The target is a Single Cache domain 2-containing protein from Paracoccaceae.

Target sequence: MRAPHLTAFIVATAATVSPVAAPATDATAGDFGTRAEAVTLAEALMDRIDREGLQAGIDAVFDRAGPYAATRLGVNLFAGPVLIADNREPEMVAAPFDRTPDMTGEPAWPRIVEALGKGTDAELTWYHYDTQAPYDYRCVVRGASSIDALVMICR

Starting binder: MKELKEAIEDLMKGEDYDRDLVKAMDKVIMIKMQLEANGPSEEVLEEAEEALELMEKVREKIKKEAPEFLSIFDRNIEAVKELKEKIEEALE

Modelled complex:
């Protein structure tokens, strides 16, 4: 970038030399979508659960005409530590995440709860939805205020 | 809903149910691990059959003690059956 009257070389040389050391932009995007997309979908799902109840949230996740069928993100709904809806891996439904390890060998639930409390992303290592190779998911976590439900959306 | 959450909580108080469920889900995870590492095999197919047997045992407890969870658990069973069928097809 060249600033026409401002000796743009300062900006351009700084951009070509210094910022190159920050190639890891994966914190905001993943193979399946962006954090912003995950936040939008998580908050919409929470709003539906708060207005219409937990069953409506489950139905929305599995609705083949709805937004959770259209996204590539992993959309997960929990009642306590038990997975009760999963748009990408329905075979994992019923898993008690407080006792079911991810690929790190440790249960993921404590990390999910910590992320909720800190307002940060949960980090899970699991099979990539397309390639089945190990992949580091970053997951937005939100709690539904009325019923102890937890939404987790992974990119 | 409150009724579904309460049913799950009541079921989780029964440690025998929780133990059998954890074993079943451990087998599902092992199947996914083995498929990634080694591809389909008769050993992986046998694990899928064993997982389904445990799930049917757990299903009988859910039907009796927490029927509100049954439709969710049946969705899980169907997904594992589909996984088993894919393993069978790949071995042929």
């Amino acid at each position: 970038m060249r600033a026409p009257h401002l000796t743009a070389f300062i900006v351009a040389t700084a951009a070509t030399v210094s910022p190159v050391a920050a190639p890891a932009t994966d914190a905001t995007a993943g193979d399946f979508g962006t954090r912003a997309e995950a936040v939008t979908l998580a908050e919409a799902l929470m709003d539906r659960i708060d207005r219409e109840g937990l069953q409506a949230g489950i139905d929305a996740v599995f609705d083949r005409a709805g937004p959770y069928a259209a996204t590539r993100l992993g959309v997960n709904l929990f009642a306590g530590p038990v997975l009760i809806a999963d748009n990408r891996e329905p075979e994992m439904v019923a898993a008690p995440f407080d006792r079911t390890p991810d690929m790190t060998g440790e249960p993921a639930w404590p990390r999910i709860v910590e992320a909720l409390g800190k307002g940060t992303d949960a980090e899970l290592t699991w099979y990539h939805y397309d390639t089945q190779a190990p992949y580091d998911y970053r997951c937005v976590v939100r709690g539904a205020s009325s019923i102890d439900a937890l939404v987790m959306i992974c990119r | 809903m409150k009724e579904l959450k309460e049913a799950i909580e009541d079921l989780m108080k029964g440690e025998d149910y929780d133990r059998d469920l954890v074993k079943a889900m451990d087998k599902v995870i092992m199947i996914k691990m083995q498929l990634e590492a080694n591809g389909p095999s008769e050993e992986v197919l046998e694990e899928a059959e064993e997982a389904l047997e445990l799930m049917e045992k757990v299903r009988e407890k859910i039907k009796k003690e927490a029927p509100e969870f049954l439709s969710i658990f049946d969705r899980n069973i169907e997904a594992v059956k589909e996984l088993k069928e894919k393993i069978e097809e790949a071995l042929e």

All structures and binding effects described here are computed predictions, not experimental findings.

## Isoleucine 8 to proline

Ile8, in the binder's first helix, rests against target Val82. Replacing it with proline likely makes the binder looser than the starting design, which remains the current lead. Pro8 finds no lasting partner, the pose shifts, and binder Phe69 leaves target Ala94. Proline probably distorts the helix as well as giving up a hydrophobic contact.

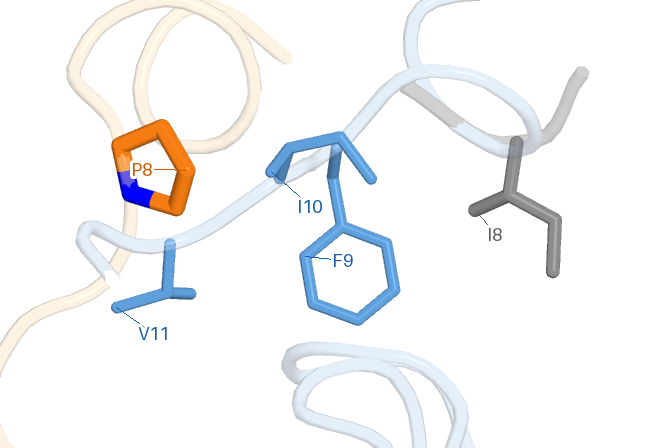
Isoleucine 8 to proline, with the old binder laid onto the new pose, the old side chain gray, the new one orange, and target Phe9, Ile10 and Val11 blue. Here and below, any dashes link polar atoms that lie close in one sampled model; the text follows the consensus of the predictions, so the two can differ.

## Lysine 32 to phenylalanine

Binder Lys32, in the second helix, forms salt bridges with target Glu89 and Glu91 and lies against Trp126 and Tyr127. With phenylalanine here, the complex is predicted to weaken greatly. No reliable placement of the binder emerges. A ring might suit the aromatic neighbors, but it cannot pair with the glutamates.

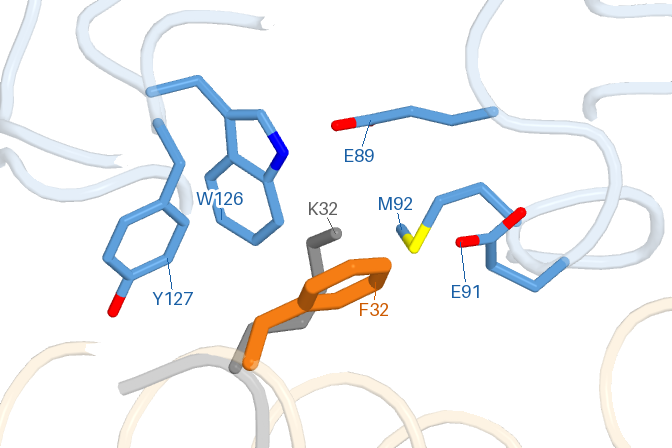
Lysine 32 to phenylalanine, with target Glu89, Glu91, Trp126 and Tyr127.

## Lysine 32 to glutamate

This candidate reverses the charge that faces target Glu89 and Glu91. Carrying glutamate, the binder is expected to bind far worse than the current lead. Its position is again uncertain, plausibly because repulsion replaces attraction.

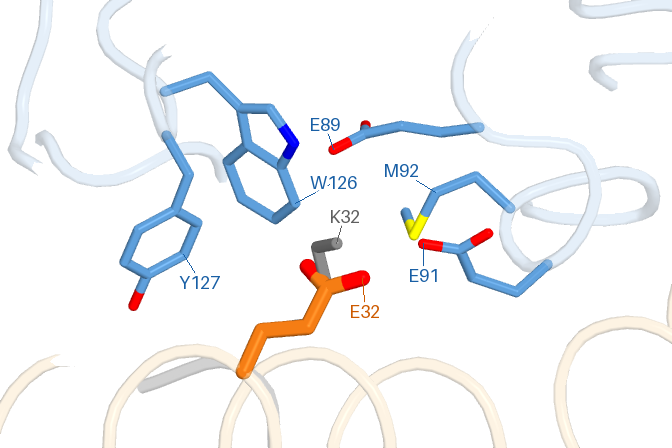
Lysine 32 to glutamate, laid onto the earlier design's pose, with target Glu89 and Glu91.

## Lysine 32 to tyrosine

Tyrosine offers a ring and a hydroxyl to the lysine's acidic and aromatic partners. Following the replacement, the modelled complex shows severely impaired binding. The pose cannot be trusted, and a neutral hydrogen-bond donor seems a poor substitute for the charge.

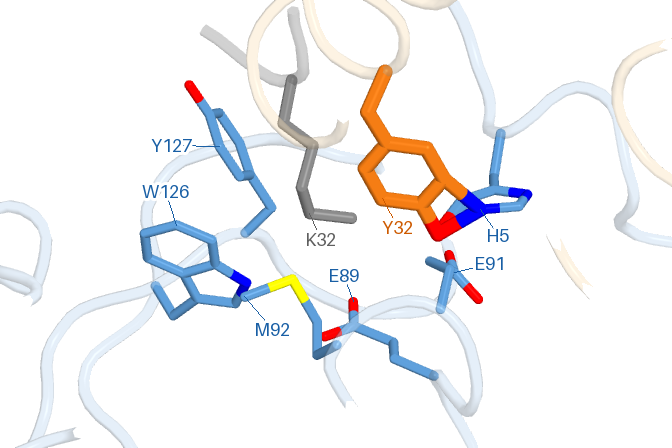
Lysine 32 to tyrosine, with target Glu89, Glu91, Trp126 and Tyr127.

## Phenylalanine 73 to asparagine

Phe73, in the binder's fourth helix, covers target Ala94. The asparagine replacement reduces predicted affinity. Asn73 only grazes the alanine. Elsewhere, binder Ile29 takes over from Lys32 against target Tyr127, and binder Phe69 reaches target Val82. A small polar amide probably shields this nonpolar spot less well than the ring.

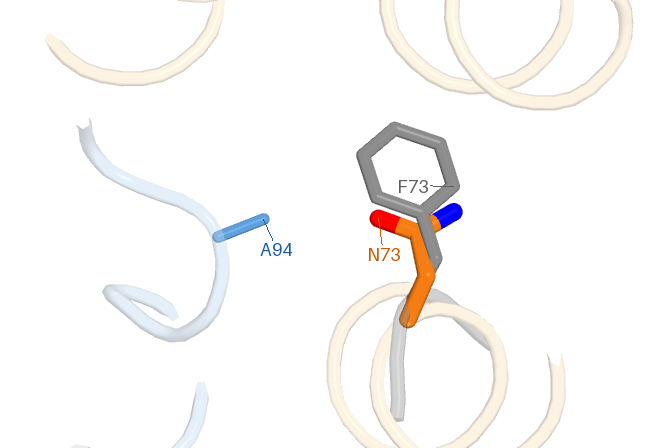
Phenylalanine 73 to asparagine, with target Ala94.

## Glutamate 36 to aspartate

Binder Glu36, in the second helix, leans on target Tyr127. Shortening it to aspartate likely leaves binding neither tighter nor looser, so the glutamate stays. Asp36 keeps the tyrosine contact and adds target Gln132, suggesting that either acid fits.

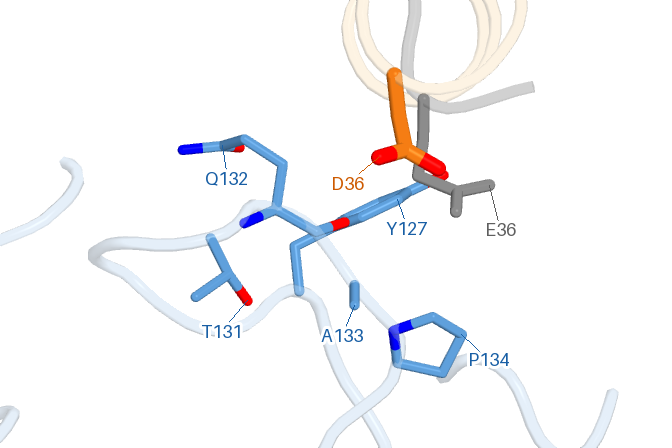
Glutamate 36 to aspartate, with target Tyr127 and Gln132.

## Leucine 4 to alanine

Leu4, near the start of the binder's first helix, meets target Leu54. Owing to its replacement with alanine, the modelled complex weakens. Ala4 still touches Leu54, so the contacts do not explain the loss, though a methyl group may bury less nonpolar surface.

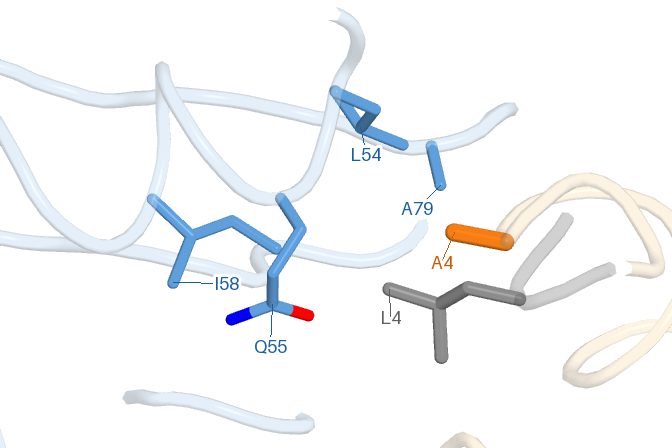
Leucine 4 to alanine, with target Leu54 and Ile58.

## Lysine 32 to methionine

Methionine roughly matches the reach and flexibility of the lysine that lies between the target's glutamates and aromatic rings. Carrying it, the binder is predicted to bind much worse than the current lead. No dependable pose is found. Since even a similar shape cannot stand in, the positive charge looks like the essential feature.

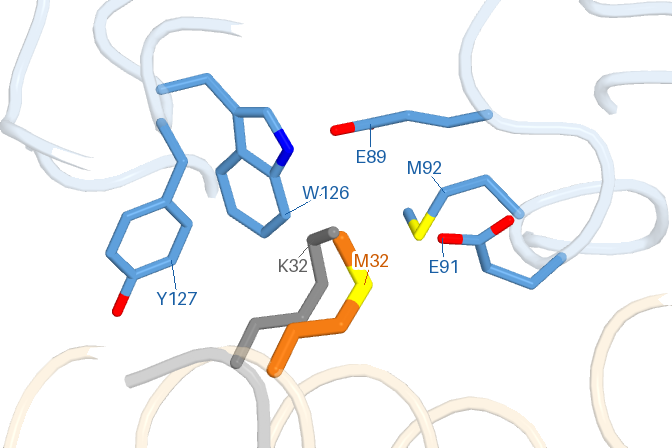
Lysine 32 to methionine, with target Glu89, Glu91, Trp126 and Tyr127.

## Methionine 25 to phenylalanine

Binder Met25, in the second helix, sits on target Met92 and Ala95. With phenylalanine in its place, the complex shows improved binding in the prediction, and this candidate becomes the current lead. Phe25 keeps both partners and adds Ala94. Binder Phe69 also gains target Val82, while Lys32 slips off target Tyr127. The broad, rigid ring probably covers this nonpolar stretch more fully.

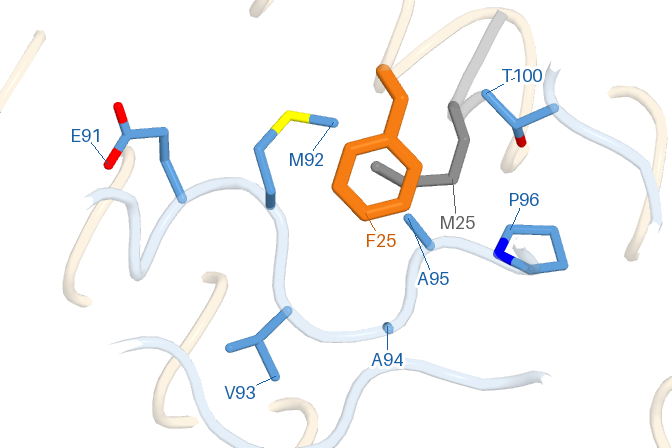
Methionine 25 to phenylalanine, with target Met92, Ala94 and Ala95.

## Asparagine 76 to glycine

Binder Asn76, in the fourth helix, presses on target Val93, and in the starting design it also hydrogen-bonds to that residue's backbone. The glycine replacement greatly enhances predicted affinity and joins Phe25 in the current lead. Gly76 only brushes target Pro90 and Val93. Binder Phe25 now extends to target Pro96, while Met33 stops resting on target Tyr127. Glycine usually costs helix stability, but here removing the side chain may let the surfaces settle closer.

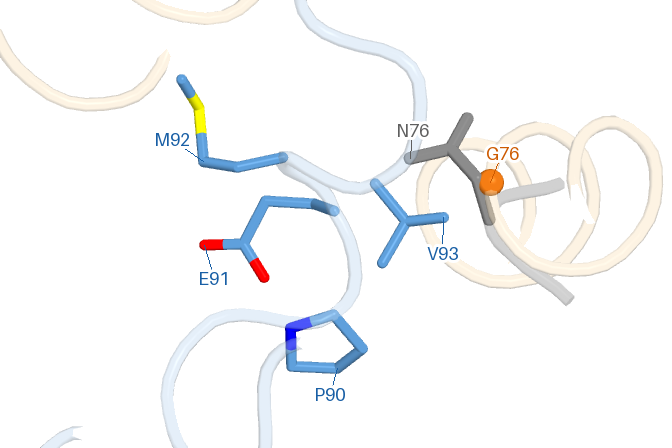
Asparagine 76 to glycine, with target Pro90 and Val93.

## Arginine 75 to histidine

Binder Arg75, also in the fourth helix, lies against target Phe62. Histidine likely makes the binder looser than the current lead. His75 still meets the ring, but binder Phe25 loses target Pro96. Arginine's length and positive charge may suit the aromatic surface better than a short, mostly neutral side chain.

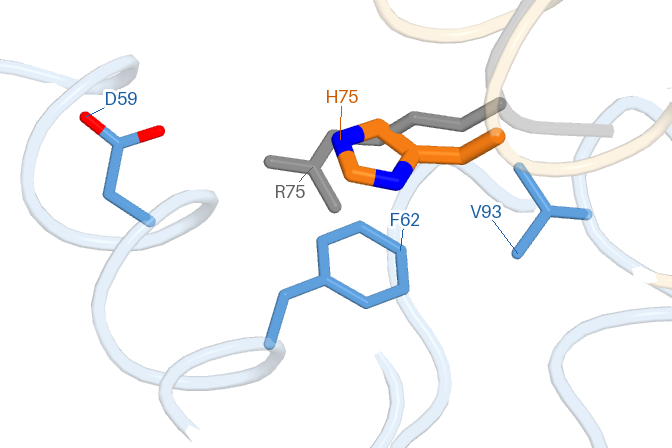
Arginine 75 to histidine, with target Asp59 and Phe62.

## Isoleucine 8 to phenylalanine

This candidate enlarges the binder side chain that rests on target Val82. As a result, the complex is expected to weaken. Phe8 touches Pro81 and Pro96 as well as Val82, and binder Met12 and Met33 gain contacts with target Arg99 and Tyr127, respectively. However, binder Lys5 leaves target Ala79, and Phe25 leaves Pro96. The ring may be disturbing a better arrangement of its neighbors.

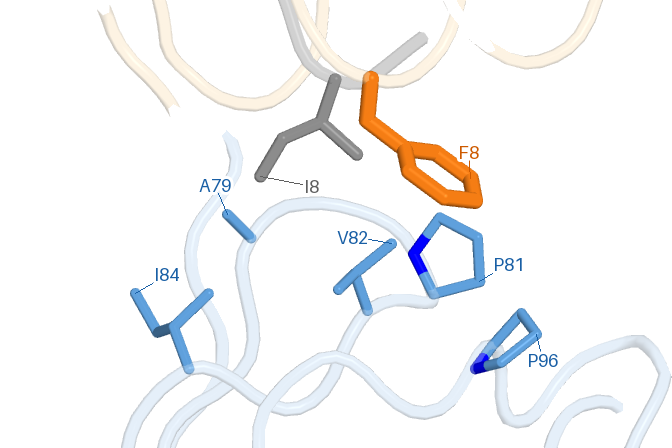
Isoleucine 8 to phenylalanine, with target Pro81, Val82 and Pro96.

## Glycine 76 to alanine

Binder Gly76 skims target Pro90 and Val93, and alanine adds a methyl group there. Carrying it, the binder is modelled to bind far worse than the current lead. Ala76 bears on Val93, while binder Lys5 loses target Ala79 and Gly80, and Phe25 loses Pro96. Taken with the asparagine result, this suggests that even a small side chain props the surfaces apart.

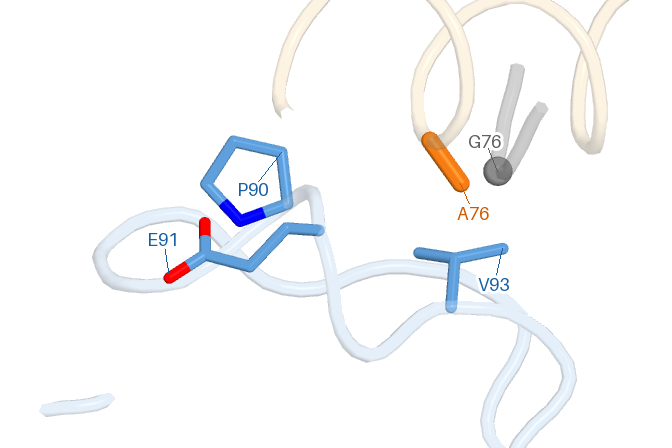
Glycine 76 to alanine, with target Pro90 and Val93.

## Arginine 75 to glutamate

Here an acid replaces the binder arginine that lies on target Phe62. Following the change, predicted binding is impaired. Glu75 holds no persistent contact, and binder Phe25 again loses target Pro96. Binder Asp18 settling against target Arg99 and Met33 against Tyr127 does not compensate. As with histidine, the likely cost is losing a long, positive side chain beside the ring.

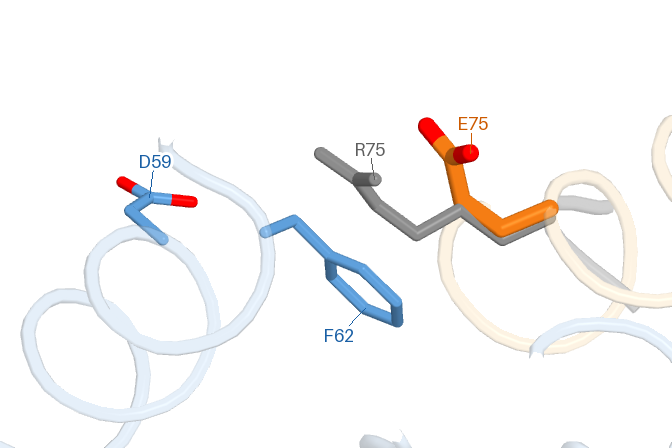
Arginine 75 to glutamate, with target Asp59 and Phe62.

## Alanine 79 to glycine

Binder Ala79, one helical turn beyond Gly76, contacts target Pro90 and Glu91. The glycine replacement enhances computed affinity and is carried into the current lead. Gly79 touches both residues only lightly, and binder Leu4 comes away from target Leu54. The contacts alone do not explain the gain, but this face of the helix may again fit better with less bulk.

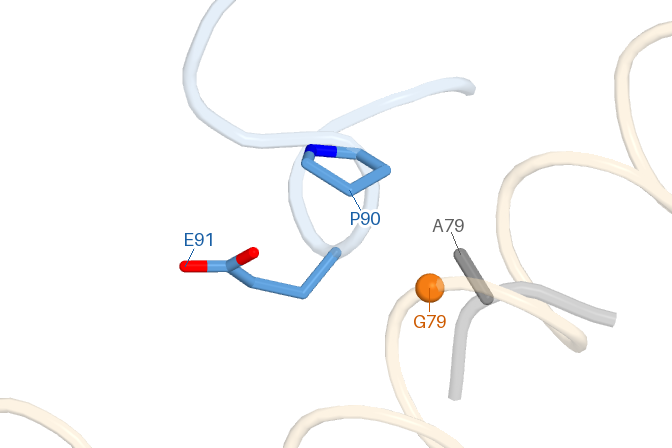
Alanine 79 to glycine, with target Pro90 and Glu91.

## Leucine 83 to methionine

Binder Leu83, another turn along, rests on target Glu91. Methionine likely makes the binder neither tighter nor looser, so leucine is kept. Met83 makes only glancing contact with the glutamate, which suggests this packing contributes little.

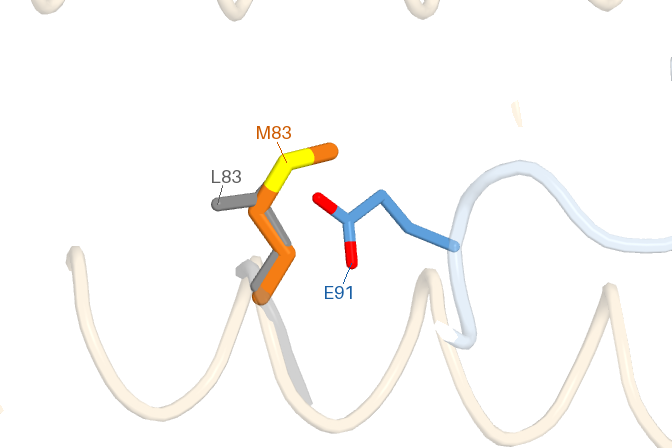
Leucine 83 to methionine, with target Glu91.

## What the target wants

The best design combines methionine 25 to phenylalanine, asparagine 76 to glycine and alanine 79 to glycine. It is predicted to bind far better than the starting design, with a confidently modelled interface.

Final binder: MKELKEAIEDLMKGEDYDRDLVKAFDKVIMIKMQLEANGPSEEVLEEAEEALELMEKVREKIKKEAPEFLSIFDRGIEGVKELKEKIEEALE

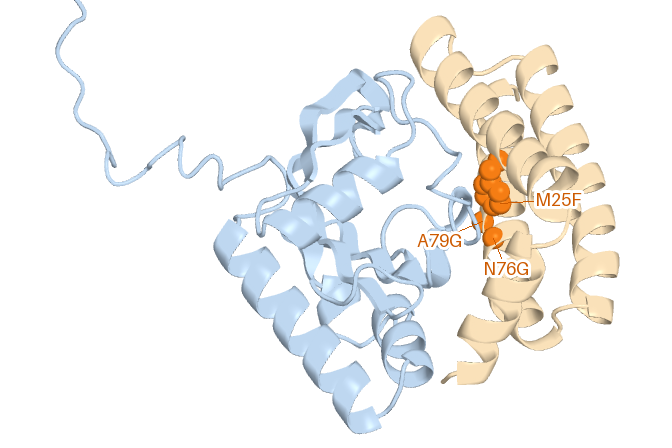
The final complex, with the target pale blue, the binder pale orange and the side chains that differ from the start as orange spheres.

The predictions favor a binder built around the target's stretch from Glu89 to Pro96. Binder position 32 needs a positive charge, here lysine, to pair with Glu89 and Glu91, and position 25 benefits from an aromatic ring spread over Met92 to Pro96. Positions 76 and 79 do best as glycine, apparently leaving room for target Pro90, Glu91 and Val93.

Around this center, the models prefer binder Phe73 on target Ala94, Arg75 on target Phe62 and Ile8 on target Val82. Leucine is favored over alanine at binder position 4, although its contact with target Leu54 is gone in the final design. Positions 36 and 83 tolerate the conservative replacements tried.

The changes predicted to cost most are removing the positive charge at binder position 32 and adding a side chain at 76. Proline or phenylalanine at 8, asparagine at 73, and histidine or glutamate at 75 are also disfavored.